Antibody mutants against a bacterial BrnT family toxin

A loop proline is the most distinctive residue of this site on the target, a bacterial BrnT family toxin. The binder, an antibody Fv, gathers heavy-chain side chains around its ring. All structures here are predicted, and the binding outcomes are computed from them rather than measured.

Target sequence: MDFEWDIDKNRKNKKRHGVDFEFASKVFIDPNLLSRIDDRVDYGETREIALAMYLGVILSVVYTWRGDRIRIISARKATKYEQRRYYEGIFG

Starting Fv: VH: QVQLVQSGAEVKKPGASVKVSCKASGYTFTNYQMHWVRQAPGQGLEWVGWINPRYGIKFYAQKFRGRVTMTRDTSISTAYMELSRLRSDDTAVYYCARLLLVSPKLSHALDPWGRGTLVTVSS VL: QAVLTQPPSVSGAPGQRVTISCTGSSSNIGGGSSVHWYQQLPGTAPKLLIYENNKRPSGVPDRFSGSKSGTSASLAITGLQAEDEADYYCQSLDLDSGSVVFGGGTQLTVL

Structure prediction before any mutation:
């Protein structure tokens, strides 16, 4: 799996949310990963939100496809509500 | 009953490509990762990668990155593995195997397995 | 170059107990990844024998058991029978790379 991201966005994300994108990329190995289309705004591209776990931490990761690569746009720890949805296997 | 039915044996020349299929039945195809594992004659098991059929997320072993492509067609519950630029040491039985979904653990146990597809690469 | 180390072969007489070891590292078994075991009878596909360290799928007799400690896991077979003659593979997940990893396999011979 190949990942990409904007270096400045990664730095800002780590400052704001305490999560760097390299760590966030590892949630994509989660076989129980949930994903939905982020259709809140027309971004000019299809953005998706992954809800997934790595090393006991559940993250919400906004991403888009660039061919076979995943571009990470933002990442944060899941809220209590999102954690419940993850354990229920429901996202959307 | 859960079944994985693989395409038949293939004989290829070095430099060619092969595409192996794995048709799933007896379960909801999009709910489970599909894994590919190969076994050269007289050798052990070697993991090739997996595809998540629902979201199209793919993960390849480093050794195969750049030569392997995993795809699926959800309308016919079929996963595919294509290996390009074949060489003689790609001769192996290629298995598809379904992830045993055990939530919420990070568990990659595989059940069931297809019967395997022999790919022979010879000049 | 299997990531998990298994003995190449073990043997036992009918009715005896044998164990098969599987040694990994801190990046897989030692980091908390589960261990799964497969039985491969000659000429057949692997079959899940033990999952999540010590759980048996339906149809697997209780004379097969698994355990995990530290960076290692073990498969135990008691009451050894001729039909147990097969190759056995351990499997885990590499937490650093996300790769599935297998042991090199162990050939069990029933004497």

The prefixes H: and L: mark the binder's heavy and light chains, and unprefixed residues belong to the target. Numbering is sequential along each chain.

In the starting design, which is the first lead, H:Q33, H:L99 and H:H108 surround P31. CDR-H2 covers a largely nonpolar patch that includes F28, I29, L33 and W65, while H:K58 and H:R65 form salt bridges with D68 and D2, respectively.

Q: How does H:L106R compare with the current lead?

A: It probably underperforms. This CDR-H3 leucine grazes I29, D30 and P31, and with arginine the binder cannot be placed reliably. A long, charged side chain may suit this partly nonpolar spot poorly, despite the nearby aspartate.

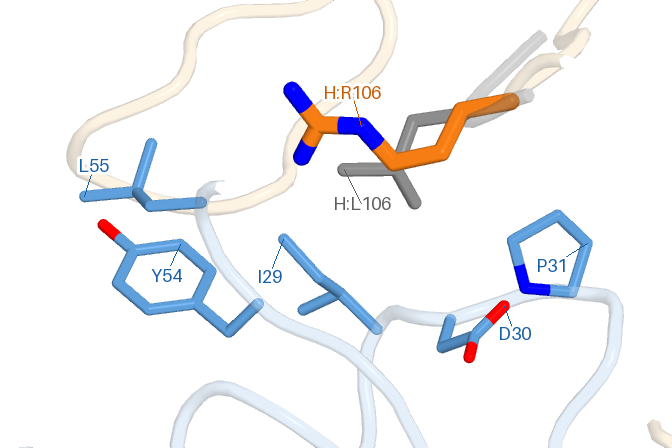
H:L106R overlaid on the earlier complex near I29, D30 and P31, with the old side chain gray, the new one orange and target residues blue. Throughout, dashed lines are the polar contacts of just the one model drawn; the text goes by what most predictions agree on, which may be fewer bonds.

Q: Does H:L106G weaken or strengthen the binder's grip?

A: Neither: the predicted grip is essentially unchanged, and the lead stays. Glycine keeps only a faint contact with P31, suggesting that the leucine's light touches on I29 and D30 contribute little.

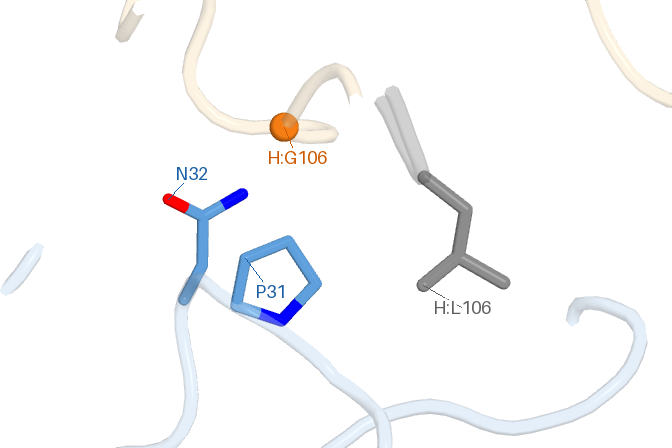
H:L106G near P31 and N32, with the earlier binder overlaid on the mutant complex.

Q: How does H:S103K look for binding?

A: Promising: predicted binding improves, and this mutant becomes the current lead. The CDR-H3 serine hardly reaches N32, whereas lysine rests against it. Since N32 is uncharged, extra reach is a likelier explanation than charge.

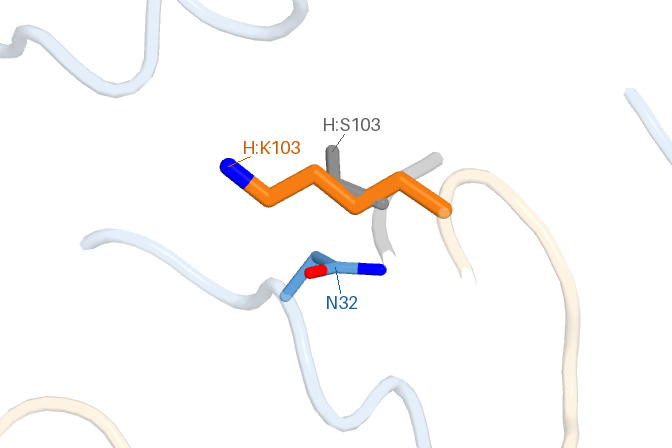
H:S103K beside N32.

Q: How does H:S107A fare against the current lead?

A: It probably underperforms and is dropped. The serine brushes P31, but alanine has no lasting target contact. Neighboring H:L106, which lies against I29 and Y54 in the current lead, shifts to P31, so the serine hydroxyl may help shape CDR-H3.

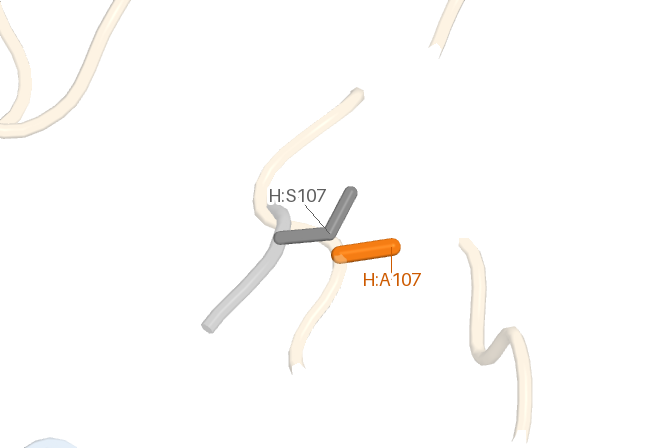
H:S107A, with no target residue close enough to draw.

Q: Does H:Y55F + H:S107K tighten or loosen the grip?

A: It loosens the predicted grip greatly. In the lead, H:Y55 of CDR-H2 lies along L33, L34 and S35 and hydrogen-bonds to the S35 backbone, while H:S107 skims P31. The mutant has no dependable binding geometry. Losing the tyrosine hydroxyl could cost that bond, and lysine could disturb CDR-H3, but the effects cannot be separated.

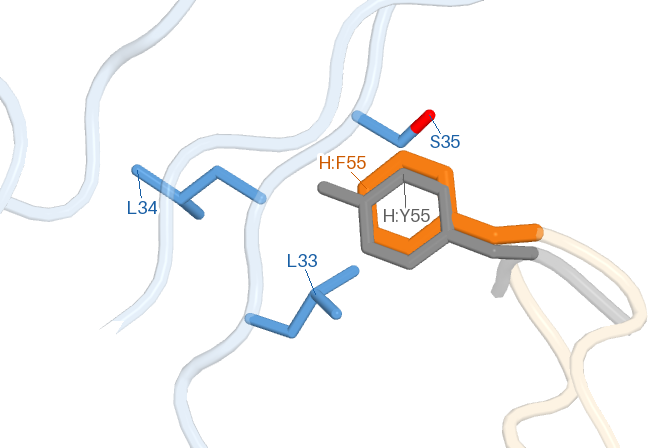
H:Y55F beside L33, L34 and S35.

Q: What is the binding outlook for H:F59V?

A: Poor: predicted binding deteriorates. The CDR-H2 phenylalanine presses against M1 and I29, and with valine the binder's placement becomes uncertain. Valine is also hydrophobic, but is probably too short to span these side chains.

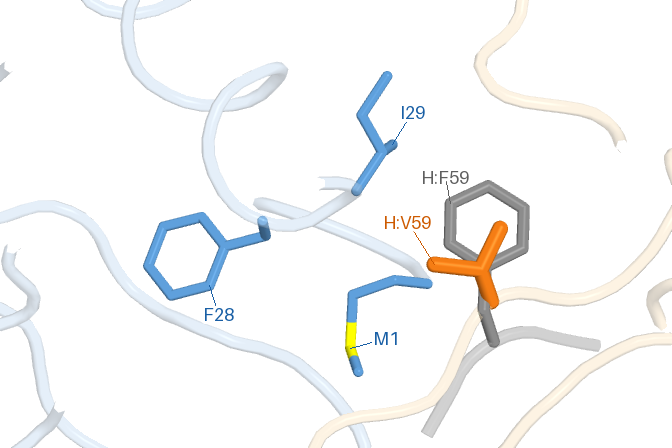
H:F59V near M1, F28 and I29.

Q: How does H:Y55W + H:G56W compare with the current lead?

A: It probably underperforms by a wide margin. The lead has H:Y55 bonded to the S35 backbone and H:G56 just reaching W65, but the mutant yields no trustworthy complex. The tryptophans may crowd CDR-H2, and the tyrosine hydroxyl is gone, though neither mutation can be blamed alone.

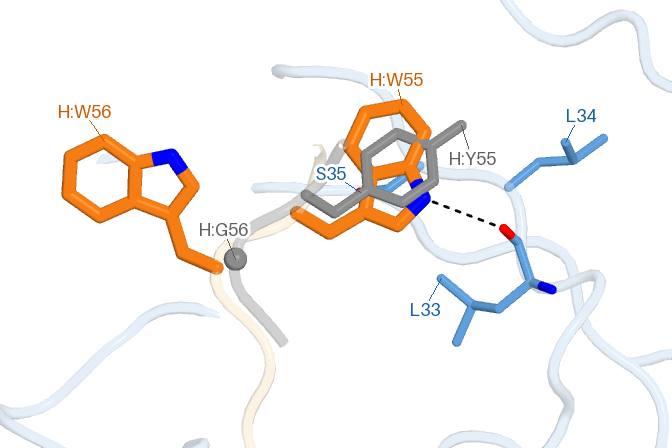
H:Y55W + H:G56W near L33, L34 and S35.

Q: Does H:I57W strengthen or weaken the hold on the target?

A: It is predicted to weaken it sharply. The isoleucine nestles among F28, L33 and W65, and with tryptophan no clear binding arrangement emerges. This hydrophobic hollow seems too small for an indole ring.

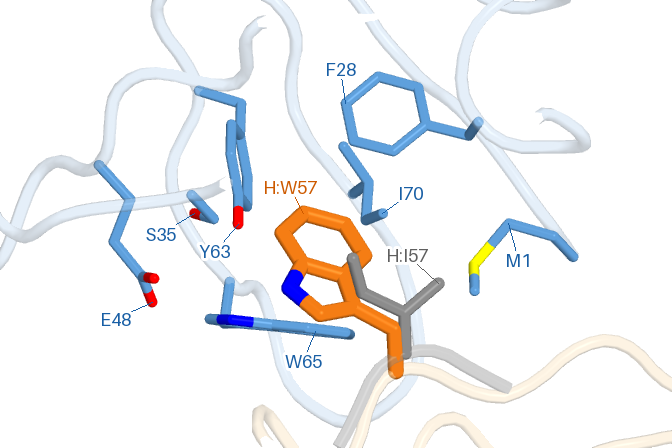
H:I57W overlaid on the earlier complex, with surrounding residues including F28, S35 and W65.

Q: How does H:G56L + H:H108Y look for binding?

A: Very promising: predicted binding improves greatly, and both mutations join H:S103K in the current lead. H:Y108 keeps the histidine's contact with P31 and adds a hydrogen bond to the I29 backbone. H:L56, like the glycine, only grazes W65. Elsewhere, H:K58 gains a backbone-to-backbone hydrogen bond with M1, and H:F59 reaches F28. The tyrosine's new bond is a plausible contributor, but neither mutation is tested alone.

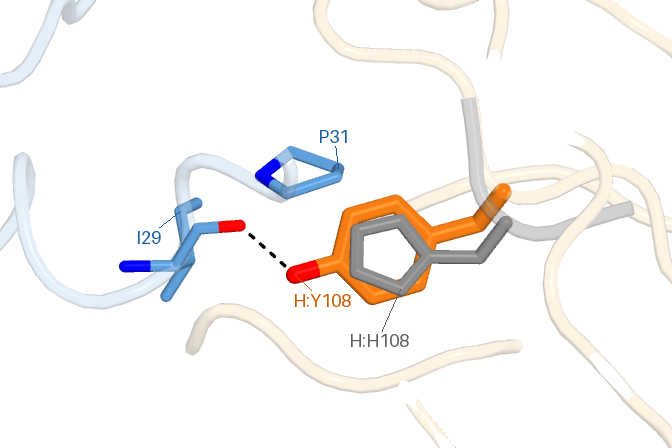
H:H108Y beside I29 and P31.

Q: How does L:S97M measure up to the current lead?

A: It probably matches the lead and is not kept. Neither serine nor methionine at this CDR-L3 position stays in contact with the target, so the added nonpolar surface seems to go unused.

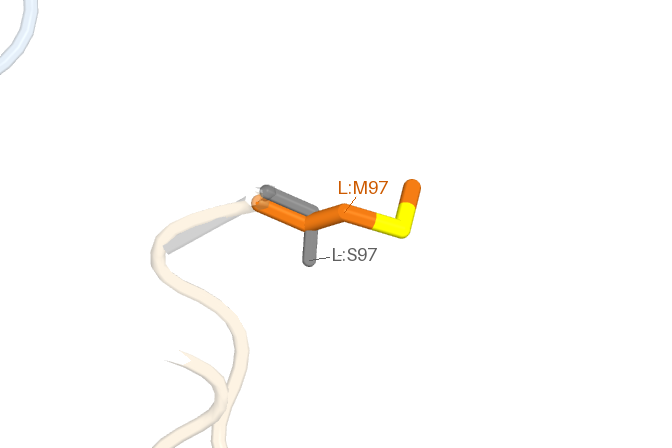
L:S97M, with no target residue near enough to show.

Q: Does L:G98S weaken or strengthen the grip?

A: It strengthens the predicted grip and is carried into the current lead. Serine, like glycine, only brushes I29, while the backbone hydrogen bonds from L:L95 to Y54 and from L:D96 to K26 disappear. These contacts do not explain the gain.

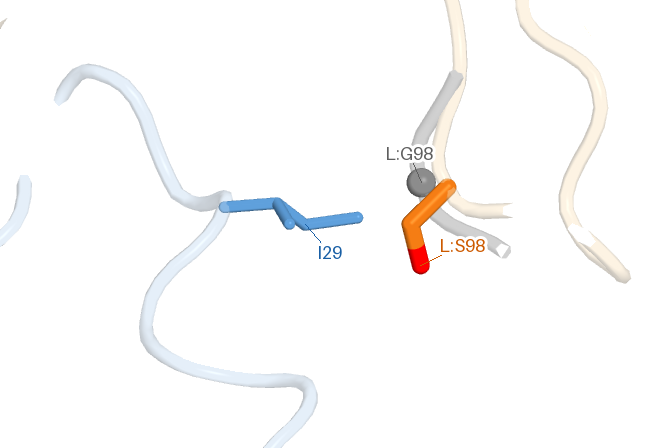
L:G98S beside I29.

Q: What is the binding outlook for H:Q33R?

A: Very poor: predicted binding deteriorates sharply. The CDR-H1 glutamine sits against P31, and the arginine mutant cannot be positioned with confidence. The space around the proline may not accept a longer, charged side chain.

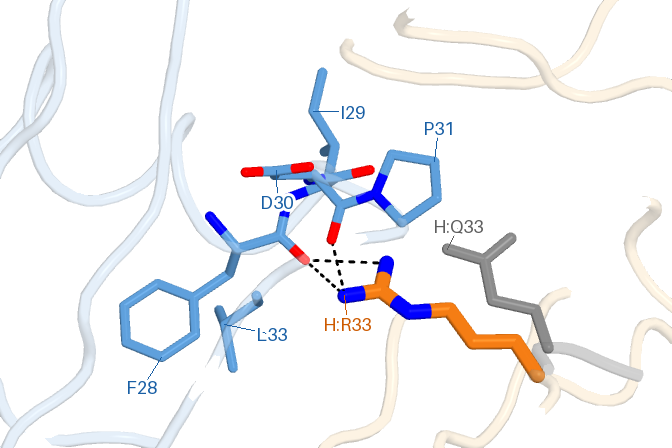
H:Q33R near I29, D30, P31 and L33.

Q: How does H:Y55K + H:L56D fare against the current lead?

A: It probably falls far short. The pair removes the tyrosine that covers L33 through S35 and bonds to the backbone there, along with a leucine that lightly touches M1 and W65. No reliable complex results. Charges likely suit this mostly nonpolar surface badly, although each mutation's share is unknown.

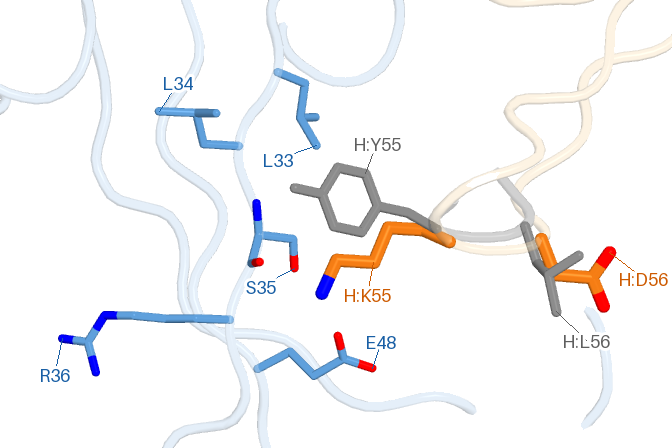
H:Y55K + H:L56D overlaid on the earlier complex near L33, L34, S35, R36 and E48.

Q: Does H:Y108R tighten or loosen the grip?

A: It is expected to loosen it greatly. Arginine still lies against P31 but lacks the tyrosine's hydrogen bond to the I29 backbone. H:F59 also loses F3 and F28, and H:L101 loses P31, although L:S98 settles onto I29. The tyrosine appears to support the surrounding packing as well as supplying its own bond.

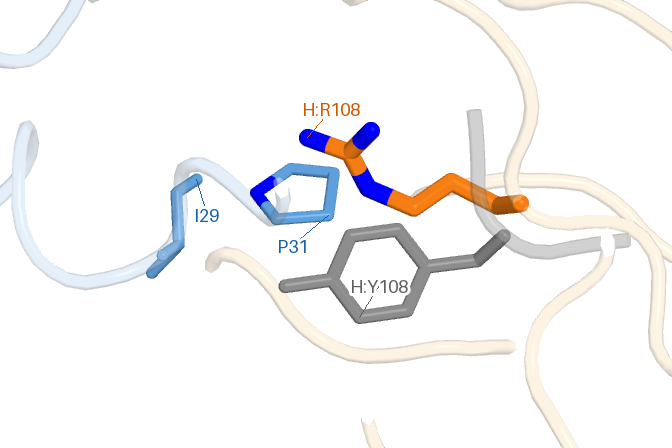
H:Y108R beside I29 and P31.

Q: How does H:K58Q look for binding?

A: Very poor: computed binding falls steeply. Glutamine keeps the lysine's backbone hydrogen bond with M1, while neighboring H:I57 loses contact with F28. The starting salt bridge to D68 is already absent from the current lead, so the contacts explain this drop only partly at best.

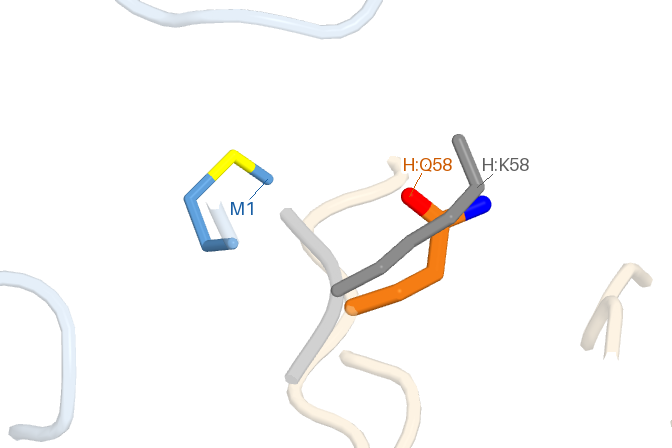
H:K58Q beside M1.

Q: How does H:K58F compare with the current lead?

A: It probably matches the lead and is not adopted. Phenylalanine preserves the backbone bond and adds packing against M1 and D68, perhaps offset by H:I57 losing M1 and H:K103 losing N32. Positive charge therefore seems dispensable here. Lysine and phenylalanine may both offer nonpolar surface that glutamine lacks.

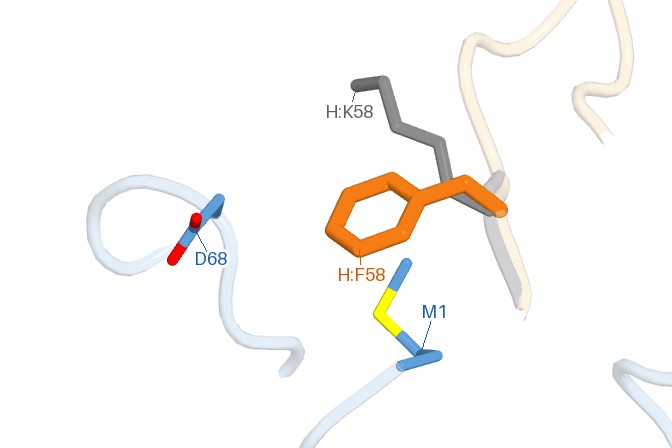
H:K58F beside M1 and D68.

The best design of the series carries H:G56L + H:S103K + H:H108Y + L:G98S. It is predicted to bind far better than the starting design, and its interface is modelled with confidence.

Final Fv: VH: QVQLVQSGAEVKKPGASVKVSCKASGYTFTNYQMHWVRQAPGQGLEWVGWINPRYLIKFYAQKFRGRVTMTRDTSISTAYMELSRLRSDDTAVYYCARLLLVKPKLSYALDPWGRGTLVTVSS VL: QAVLTQPPSVSGAPGQRVTISCTGSSSNIGGGSSVHWYQQLPGTAPKLLIYENNKRPSGVPDRFSGSKSGTSASLAITGLQAEDEADYYCQSLDLDSSSVVFGGGTQLTVL

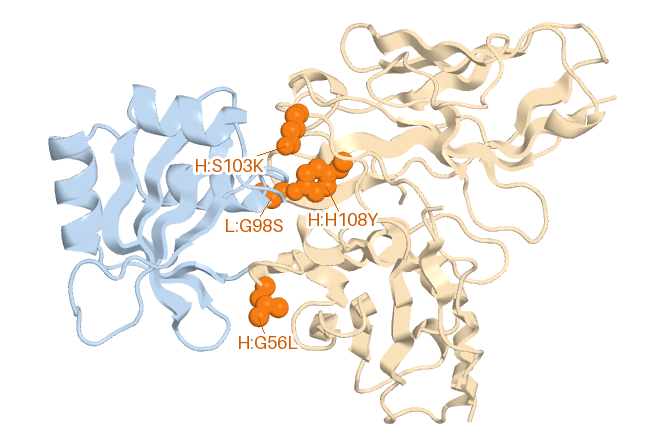
The whole final complex, with the target pale blue, the binder pale orange and side chains that differ from the start as orange spheres.

The predictions favor a binder that encloses P31 with uncharged side chains and hydrogen-bonds to the nearby target backbone. H:Q33, H:L99, H:L101 and H:Y108 surround the proline, and the tyrosines H:Y108 and H:Y55 bond to the backbones of I29 and S35. The hydrophobic patch around F28 suits a medium-sized branched residue at H:I57 and an aromatic one at H:F59, with H:W50 against I29. Toward the edges, the predictions favor the reach of H:K103, serines at H:S107 and L:S98, and either lysine or phenylalanine at H:K58.

They disfavor arginine at H:Q33, H:L106 or H:Y108, tryptophan at H:I57, valine at H:F59 and glutamine at H:K58. Every mutant that replaces H:Y55 is also predicted to bind far worse, though always alongside a second mutation, so keeping that tyrosine is the cautious choice.